Researcher: The target is a putative Se/S carrier protein-like domain-containing protein from Tissierellia, possibly just one domain of it: MIKEEFCVAVFNSTNHAIQGERILKDRNIKIKVIPTPREITASCGLSIRFDKNFLEEVLSCIQSTSLNIKGIYEIMRENGKRIVSKVY

The starting minibinder is: SLRERLARLFDELFEEVKAFFKKHAPGLEGDLENQRKEPKKLKNVRDRFKYFKIFAMGLFKNYAEEKGLANYEELKKELEAIFDKYMNQ

Co-folded model of the target and the binder:
Amino acid sequence: MIKEEFCVAVFNSTNHAIQGERILKDRNIKIKVIPTPREITASCGLSIRFDKNFLEEVLSCIQSTSLNIKGIYEIMRENGKRIVSKVY
Amino acid sequence: SLRERLARLFDELFEEVKAFFKKHAPGLEGDLENQRKEPKKLKNVRDRFKYFKIFAMGLFKNYAEEKGLANYEELKKELEAIFDKYMNQ
């Protein structure tokens, strides 16, 4: 069983992250603002964590709202190691 | 002005948080400085305090998990108390 699996949206600025938080909350997507994981190169130290099951809905928001995301990564913990995959 | 006073309070908060990290999570001071030097100013001063708290608390949690700090809960409360002093919430 995978111990930990989630998605992280990264941003170019804190303002973009704050706007992202609001847009996703308004869509009733369960999110948490977190420090950007150190395994991910990003321009902003704040990112948004969300469950993998919301990925398609988040991608839809990119096309239909002012959501401005630099990228989305999937993080999995496997055998005590984090595996990071870019998914957008 | 109130805006100028709040900016000075944020600077004081930042220095206390930085001192906490220097003592309890050495090596993360640069991460705090980078988060402070965000290219665009937040329009809402209350948001500066809120999101800096989210960043610092999360950063310390990640450090504590990585290092296996036995006194994490005590130190977490200490860090929260620093923020409470300036945020009055």
């Amino acid at each position: 069983m995978i111990k930990e699996e989630f998605c992280v949206a990264v941003f170019n600025s804190t303002n973009h992250a704050i706007q992202g938080e609001r847009i996703l909350k308004d869509r009733n997507i369960k999110i948490k603002v977190i420090p950007t994981p150190r395994e991910i190169t990003a321009s902003c130290g704040l990112s948004i964590r969300f469950d993998k099951n919301f990925l398609e809905e988040v991608l839809s928001c990119i096309q239909s709202t002012s959501l401005n995301i630099k990228g989305i990564y999937e993080i999995m913990r496997e055998n005590g190691k984090r595996i990071v995959s870019k998914v957008y | 002005s109130l805006r100028e006073r709040l900016a000075r309070l944020f600077d004081e908060l930042f220095e206390e948080v930085k001192a906490f990290f220097k003592k309890h999570a050495p090596g993360l001071e640069g991460d705090l400085e980078n988060q402070r030097k965000e290219p665009k100013k937040l329009k809402n001063v209350r948001d500066r305090f809120k999101y800096f708290k989210i960043f610092a608390m999360g950063l310390f949690k990640n450090y504590a998990e990585e290092k296996g700090l036995a006194n994490y809960e005590e130190l977490k409360k200490e860090l929260e108390a620093i923020f409470d002093k300036y945020m009055n919430q």

Where do they meet?

Modeller: Binder helices 2 and 3 and the loop between them face the target. Binder E38 hydrogen-bonds to target T14, and binder L42 rests against target T14 and I18. Along helix 3, Y51 contacts target I18, E21 and L46, I54 meets target V33, and F55 covers target P35, G45 and L46. All structures and binding effects here are computed, and only experiments could confirm them.

Researcher: The first trial combines G30K, Q35E and R36K in binder helix 2. What happens?

Modeller: Predicted binding is essentially unchanged, so the starting design stays. Binder Q35 only grazes the target, whereas E35 hydrogen-bonds to the backbone of target G45, and binder L59 settles against target P35. Neither lysine finds a steady partner, and the added contacts bring no net benefit.

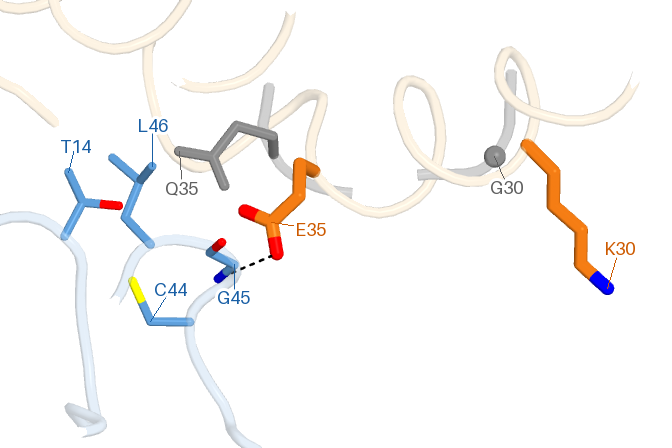
Q35E and G30K are shown with target T14, G45 and L46, with old side chains gray, new ones orange and target residues blue. Dashes in these pictures mark polar contacts in a single prediction; some don't hold up in repeat predictions, and the text doesn't count them.

Researcher: What about E38L, K41H and L42H?

Modeller: Predicted affinity is far lower, and the variant has no reliable bound position. Leucine cannot make the side-chain hydrogen bonds that binder E38 offers target T14, and histidine is more polar than the leucine beside target I18. Either could matter, as could replacing binder K41, which only brushes target N15.

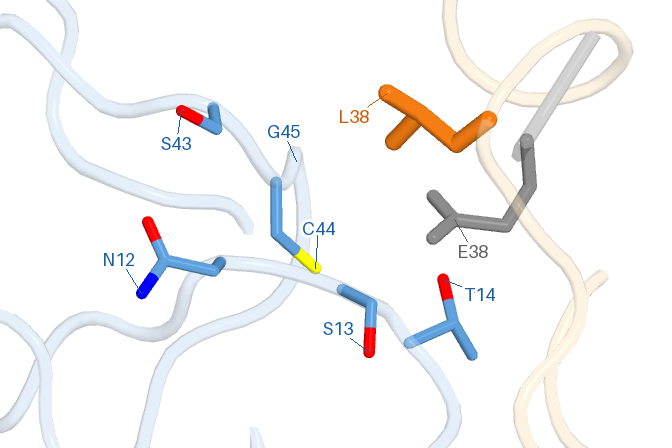
E38L is overlaid on the earlier pose beside target S13, T14 and C44.

Researcher: And K40R, L42Y and L59M?

Modeller: These are predicted to impair binding severely, leaving the binder's placement uncertain. Tyrosine may be too bulky for the spot binder L42 occupies on target T14 and I18. Binder K40 has no steady contact and L59 only skims target P35, but their effects cannot be separated out.

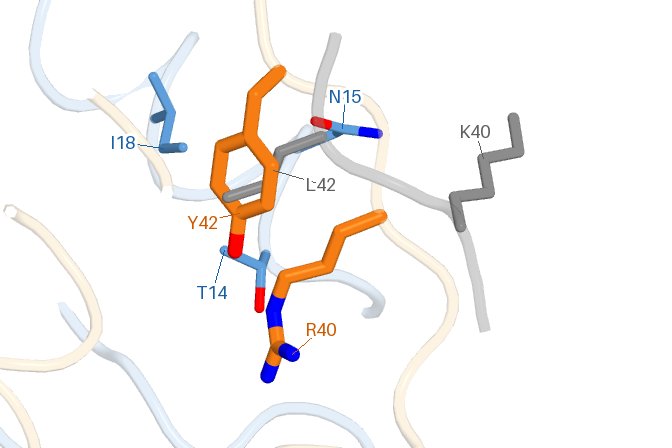
L42Y and K40R are overlaid on the earlier pose with target T14, N15 and I18.

Researcher: How does Q35E fare with A70P and L75A?

Modeller: The combination is expected to hurt. Binder E35 again reaches the backbone of target G45, while positions 70, in a loop, and 75, in helix 4, make no lasting target contact. The cost may lie in the binder's own fold.

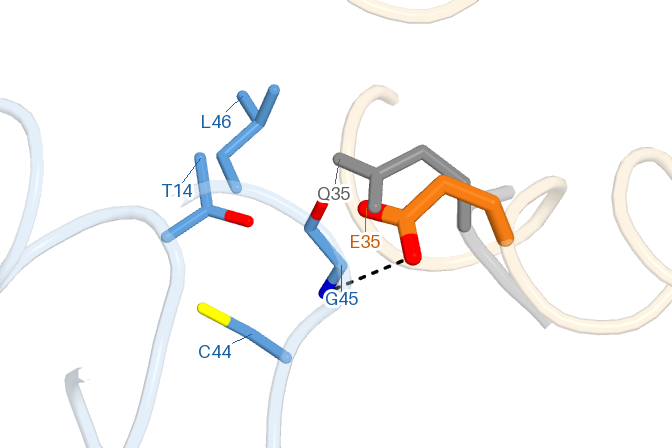
Q35E is shown near target T14, C44, G45 and L46.

Researcher: And Q35E with A7K and F83A?

Modeller: Predicted binding is improved, making this the best design so far, with all three carried forward. None of them, in helices 2, 1 and 4 respectively, contacts the target steadily here. A backbone hydrogen bond appears between binder K41 and target N15, but no single substitution can be credited.

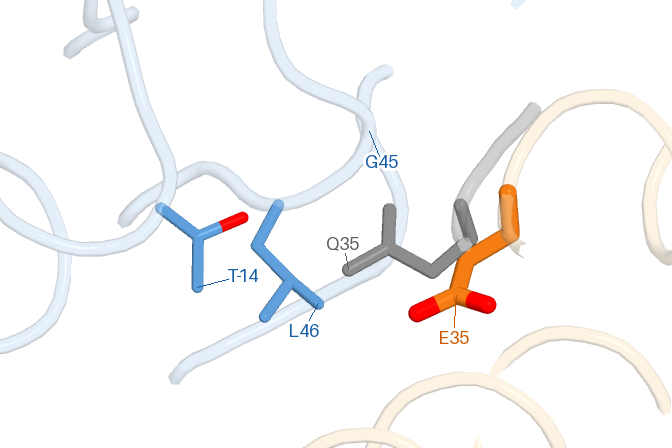
Q35E is shown with target T14, G45 and L46.

Researcher: What does G30K do alone on that background?

Modeller: It is computed to be favorable and is kept. The contacts do not explain why: neither residue engages the target, and binder E38 loses its packing against target C44. Lysine may steady helix 2 better than flexible glycine, although the first trial suggests any benefit depends on the accompanying residues.

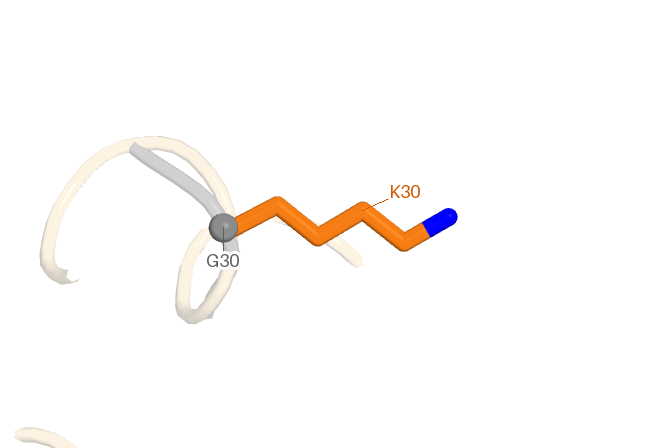
G30K is shown with no target residue close enough to draw.

Researcher: What follows from E38A with L59F?

Modeller: Predicted binding is sharply reduced, and no dependable pose emerges. Alanine removes the carboxylate with which binder E38 hydrogen-bonds to target T14, while phenylalanine enlarges a helix 3 side chain already resting on target P35. Lost bonding, crowding or both could be responsible.

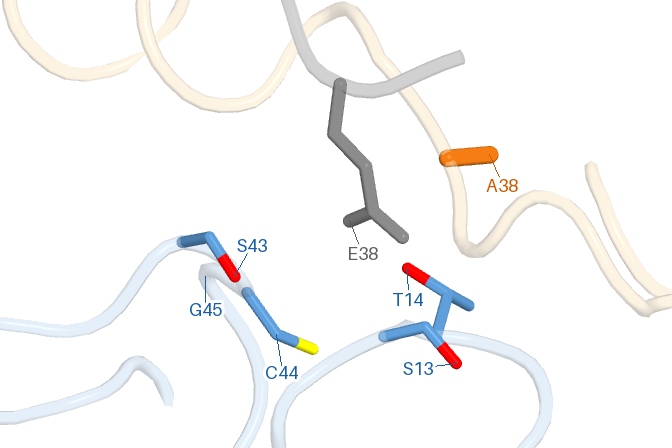
E38A is overlaid on the earlier pose near target S13, T14 and C44.

Researcher: And A70G?

Modeller: Predicted affinity is about the same, so alanine stays. This binder loop position has no steady target contact with either residue.

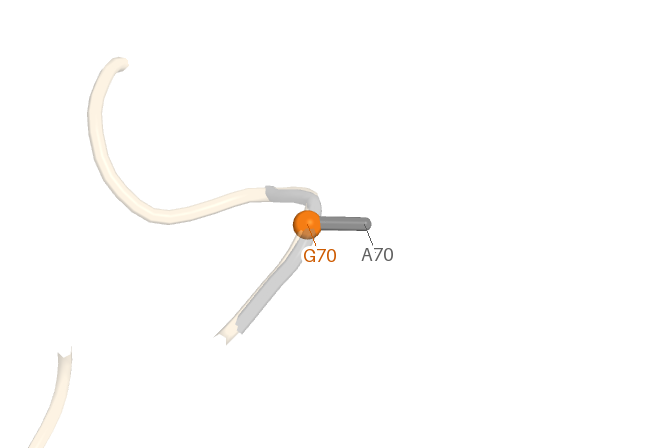
A70G is shown without any target residue in drawing range.

Researcher: How about P39L and F55Y?

Modeller: The pair is predicted to improve binding, and both join the best design so far. Binder Y55 keeps an aromatic ring over target P35, G45 and L46, and L39 lightly touches target T14. Binder E35 gains hydrogen bonds to target T14 and the G45 backbone and packs against G45, while binder E38 gives up one bond to T14 and its packing on target S13 and T14. Removing proline may let helix 2 settle differently, but neither substitution is tested alone.

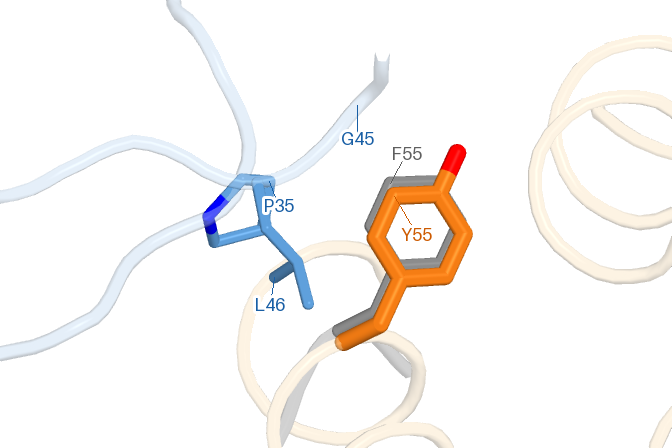
F55Y is shown with target P35, G45 and L46.

Researcher: What does Y55I do there?

Modeller: It is expected to hurt badly. Isoleucine retains target L46 but loses P35 and G45, and binder E35 and E38 lose contacts too. New packing by binder I54 and N62 does not compensate. Phenylalanine and tyrosine both span this patch, suggesting that it suits a broad ring lying against proline and glycine.

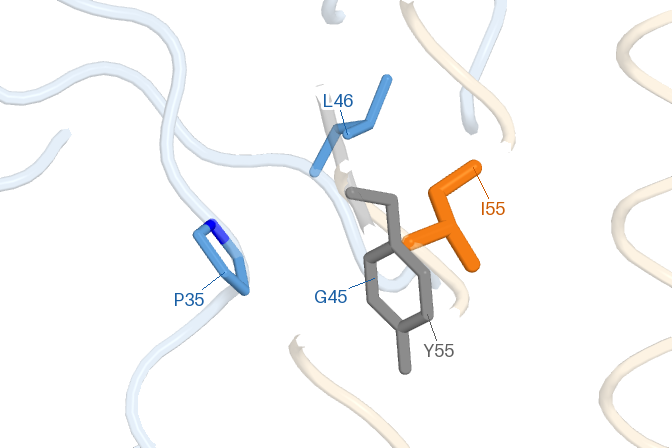
Y55I is shown beside target P35, G45 and L46.

Researcher: And Y51K, a turn away on helix 3?

Modeller: Predicted affinity is much lower, with no trustworthy binding pose. Binder Y51 lies against target I18, E21 and L46 and hydrogen-bonds to E21. Lysine could in principle pair with that glutamate, but probably cannot replace the ring's fit against the two hydrophobic residues.

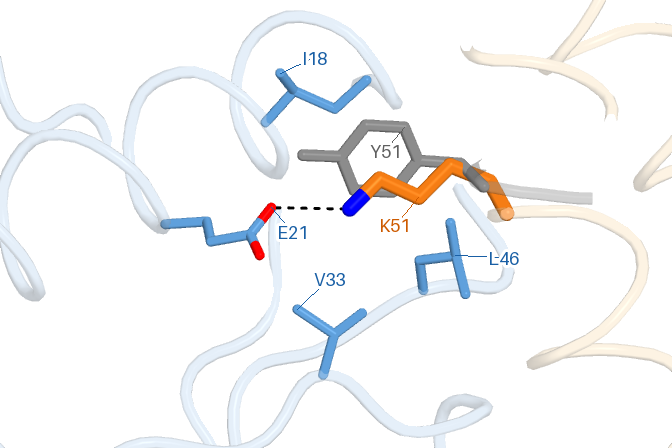
Y51K is shown with target I18, E21, V33 and L46.

Researcher: What comes of E35Q, E38K and L42Q?

Modeller: Together they are computed to be unfavorable. Binder Q35 loses the glutamate's hydrogen bonds, and K38 bonds to the backbone of target S43 instead of T14. Binder Q42 trades packing on target T14, N15 and I18 for a hydrogen bond to N15. The new polar contacts apparently do not repay those losses.

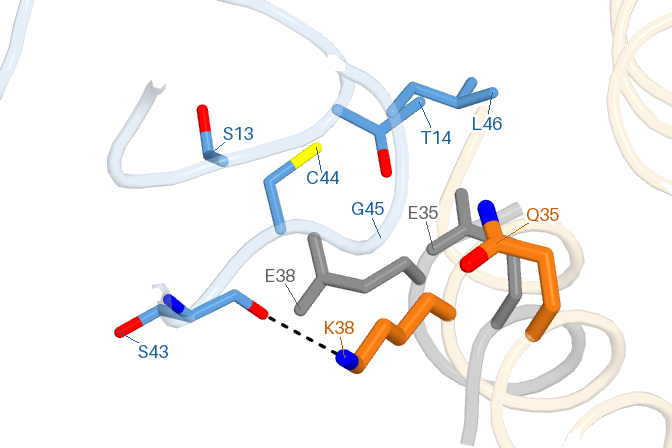
E38K and E35Q are shown near target T14, S43, C44 and G45.

Researcher: And E35L by itself?

Modeller: Predicted binding holds roughly level, and E35 stays. Leucine packs against target L46 in place of the hydrogen bonds to target T14 and G45, and binder E38 loses its bond to the T14 backbone. Hydrophobic contact seems able to offset these polar ones.

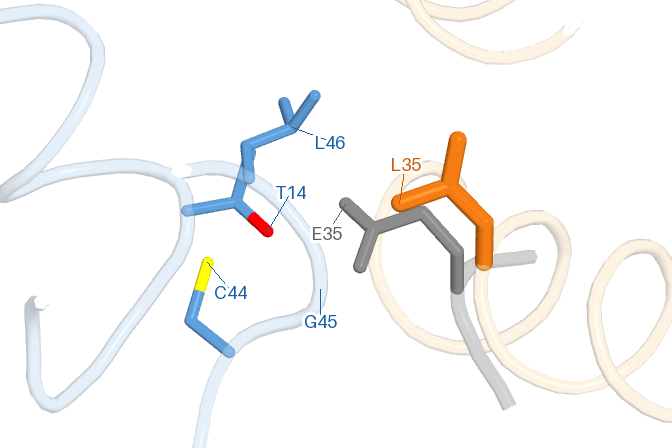
E35L is shown with target T14, G45 and L46.

Researcher: What about L42A?

Modeller: It is predicted to impair binding. From the binder's loop, leucine covers target T14, N15 and I18, whereas alanine scarcely reaches N15. This single substitution suggests that the site needs a side chain large enough to cover that face of the target helix.

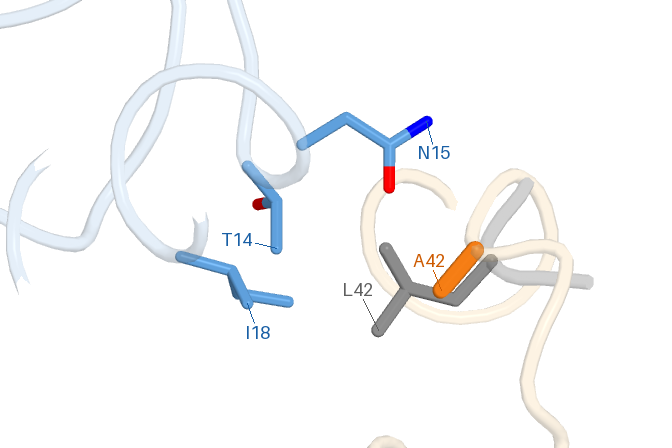
L42A is shown beside target T14, N15 and I18.

Researcher: How do L39F, L42M and E66K fare?

Modeller: Predicted affinity is lower. Binder F39 gains target L46, and M42 keeps target T14 and I18 but not N15. On helix 3, K66 loses the salt bridge that E66 makes with target R38. Binder E35 also loses its bond to target T14, though binder E38 gains one. The charge reversal is a plausible cause, but is not isolated.

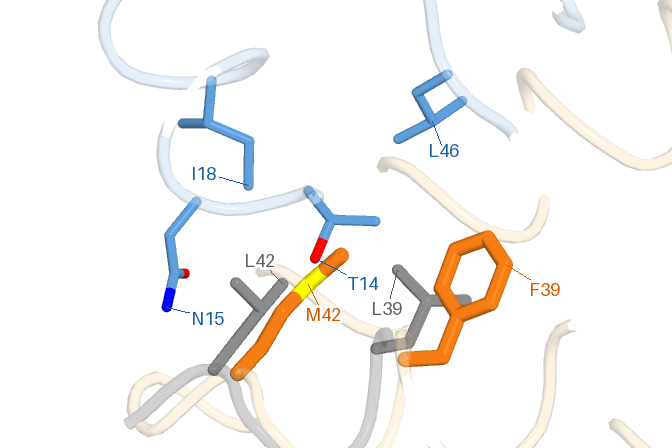
L42M and L39F are shown with target T14, N15, I18 and L46.

Researcher: And K61L?

Modeller: Predicted binding is effectively unchanged, so lysine remains. Binder K61, on helix 3, sits near the similarly charged target K32. Leucine removes that pairing without making a steady contact, so the repulsion probably costs little.

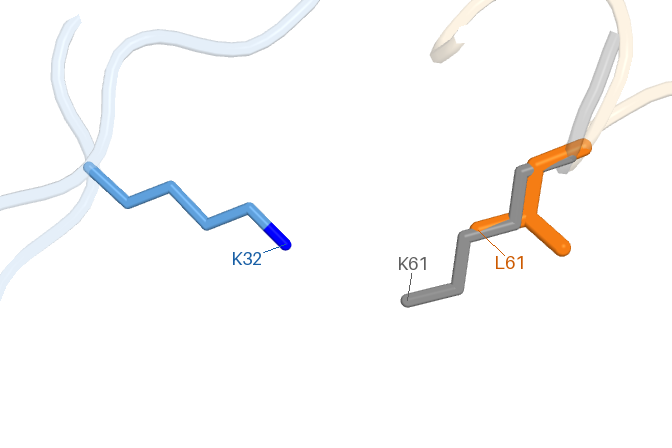
K61L is shown near target K32.

Researcher: What happens with E35Q, I54M and L59F?

Modeller: They are computed to be strongly unfavorable. Binder Q35 loses the hydrogen bonds to target T14 and G45, and binder L42 slips off target N15. Binder M54 still meets target V33, and F59, like leucine, only grazes target P35. These changes do not fully explain so large a drop.

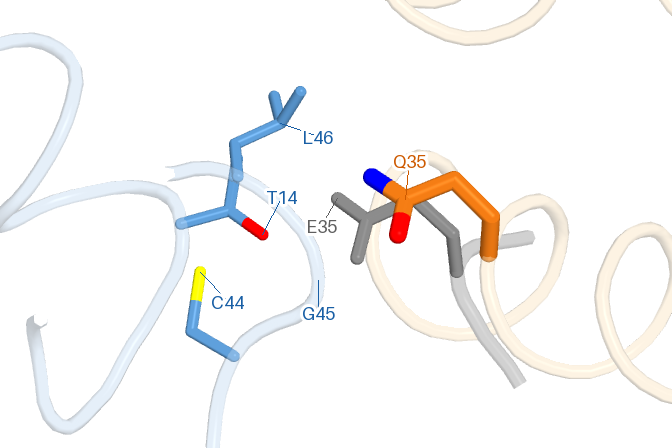
E35Q is shown with target T14, C44, G45 and L46.

Researcher: Which design is best overall?

Modeller: The one carrying A7K, G30K, Q35E, P39L, F55Y and F83A. Its interface is confidently modelled, and its predicted affinity is far higher than at the start: SLRERLKRLFDELFEEVKAFFKKHAPGLEKDLENERKELKKLKNVRDRFKYFKIYAMGLFKNYAEEKGLANYEELKKELEAIADKYMNQ

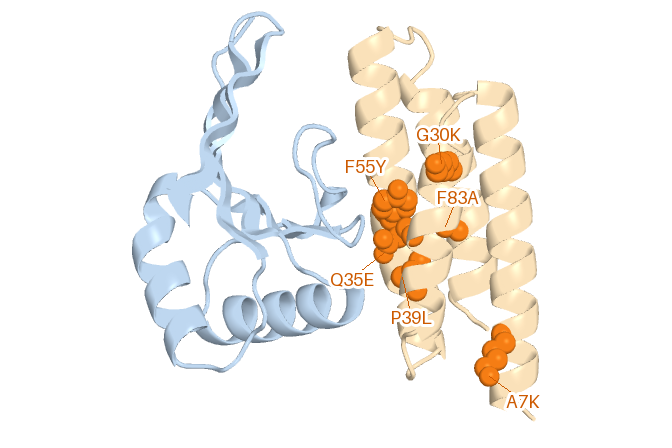
The final complex shows the target in pale blue and the binder in pale orange, with side chains that differ from the start as orange spheres.

Researcher: What does this target want from a binder?

Modeller: The predictions favor two aromatic residues on binder helix 3: tyrosine at 51 against target I18, E21 and L46, and a ring at 55 over target P35, G45 and L46. They also favor leucine at binder position 42, covering target T14, N15 and I18. Single substitutions support all three.

On binder helix 2, position 35 accepts either a hydrogen-bonding glutamate or a packing leucine. Glutamate looks preferable at binder 38, by target T14, and at binder 66, opposite target R38, though that evidence comes from combined substitutions. The best design also places binder I54 on target V33 and pairs binder D47 with target R22, neither tested alone.

The predictions argue against lysine at binder 51, isoleucine at 55 and alanine at 42. More tentatively, they discourage polar or aromatic residues at 42 and phenylalanine at 59, which appear only in unfavorable combinations.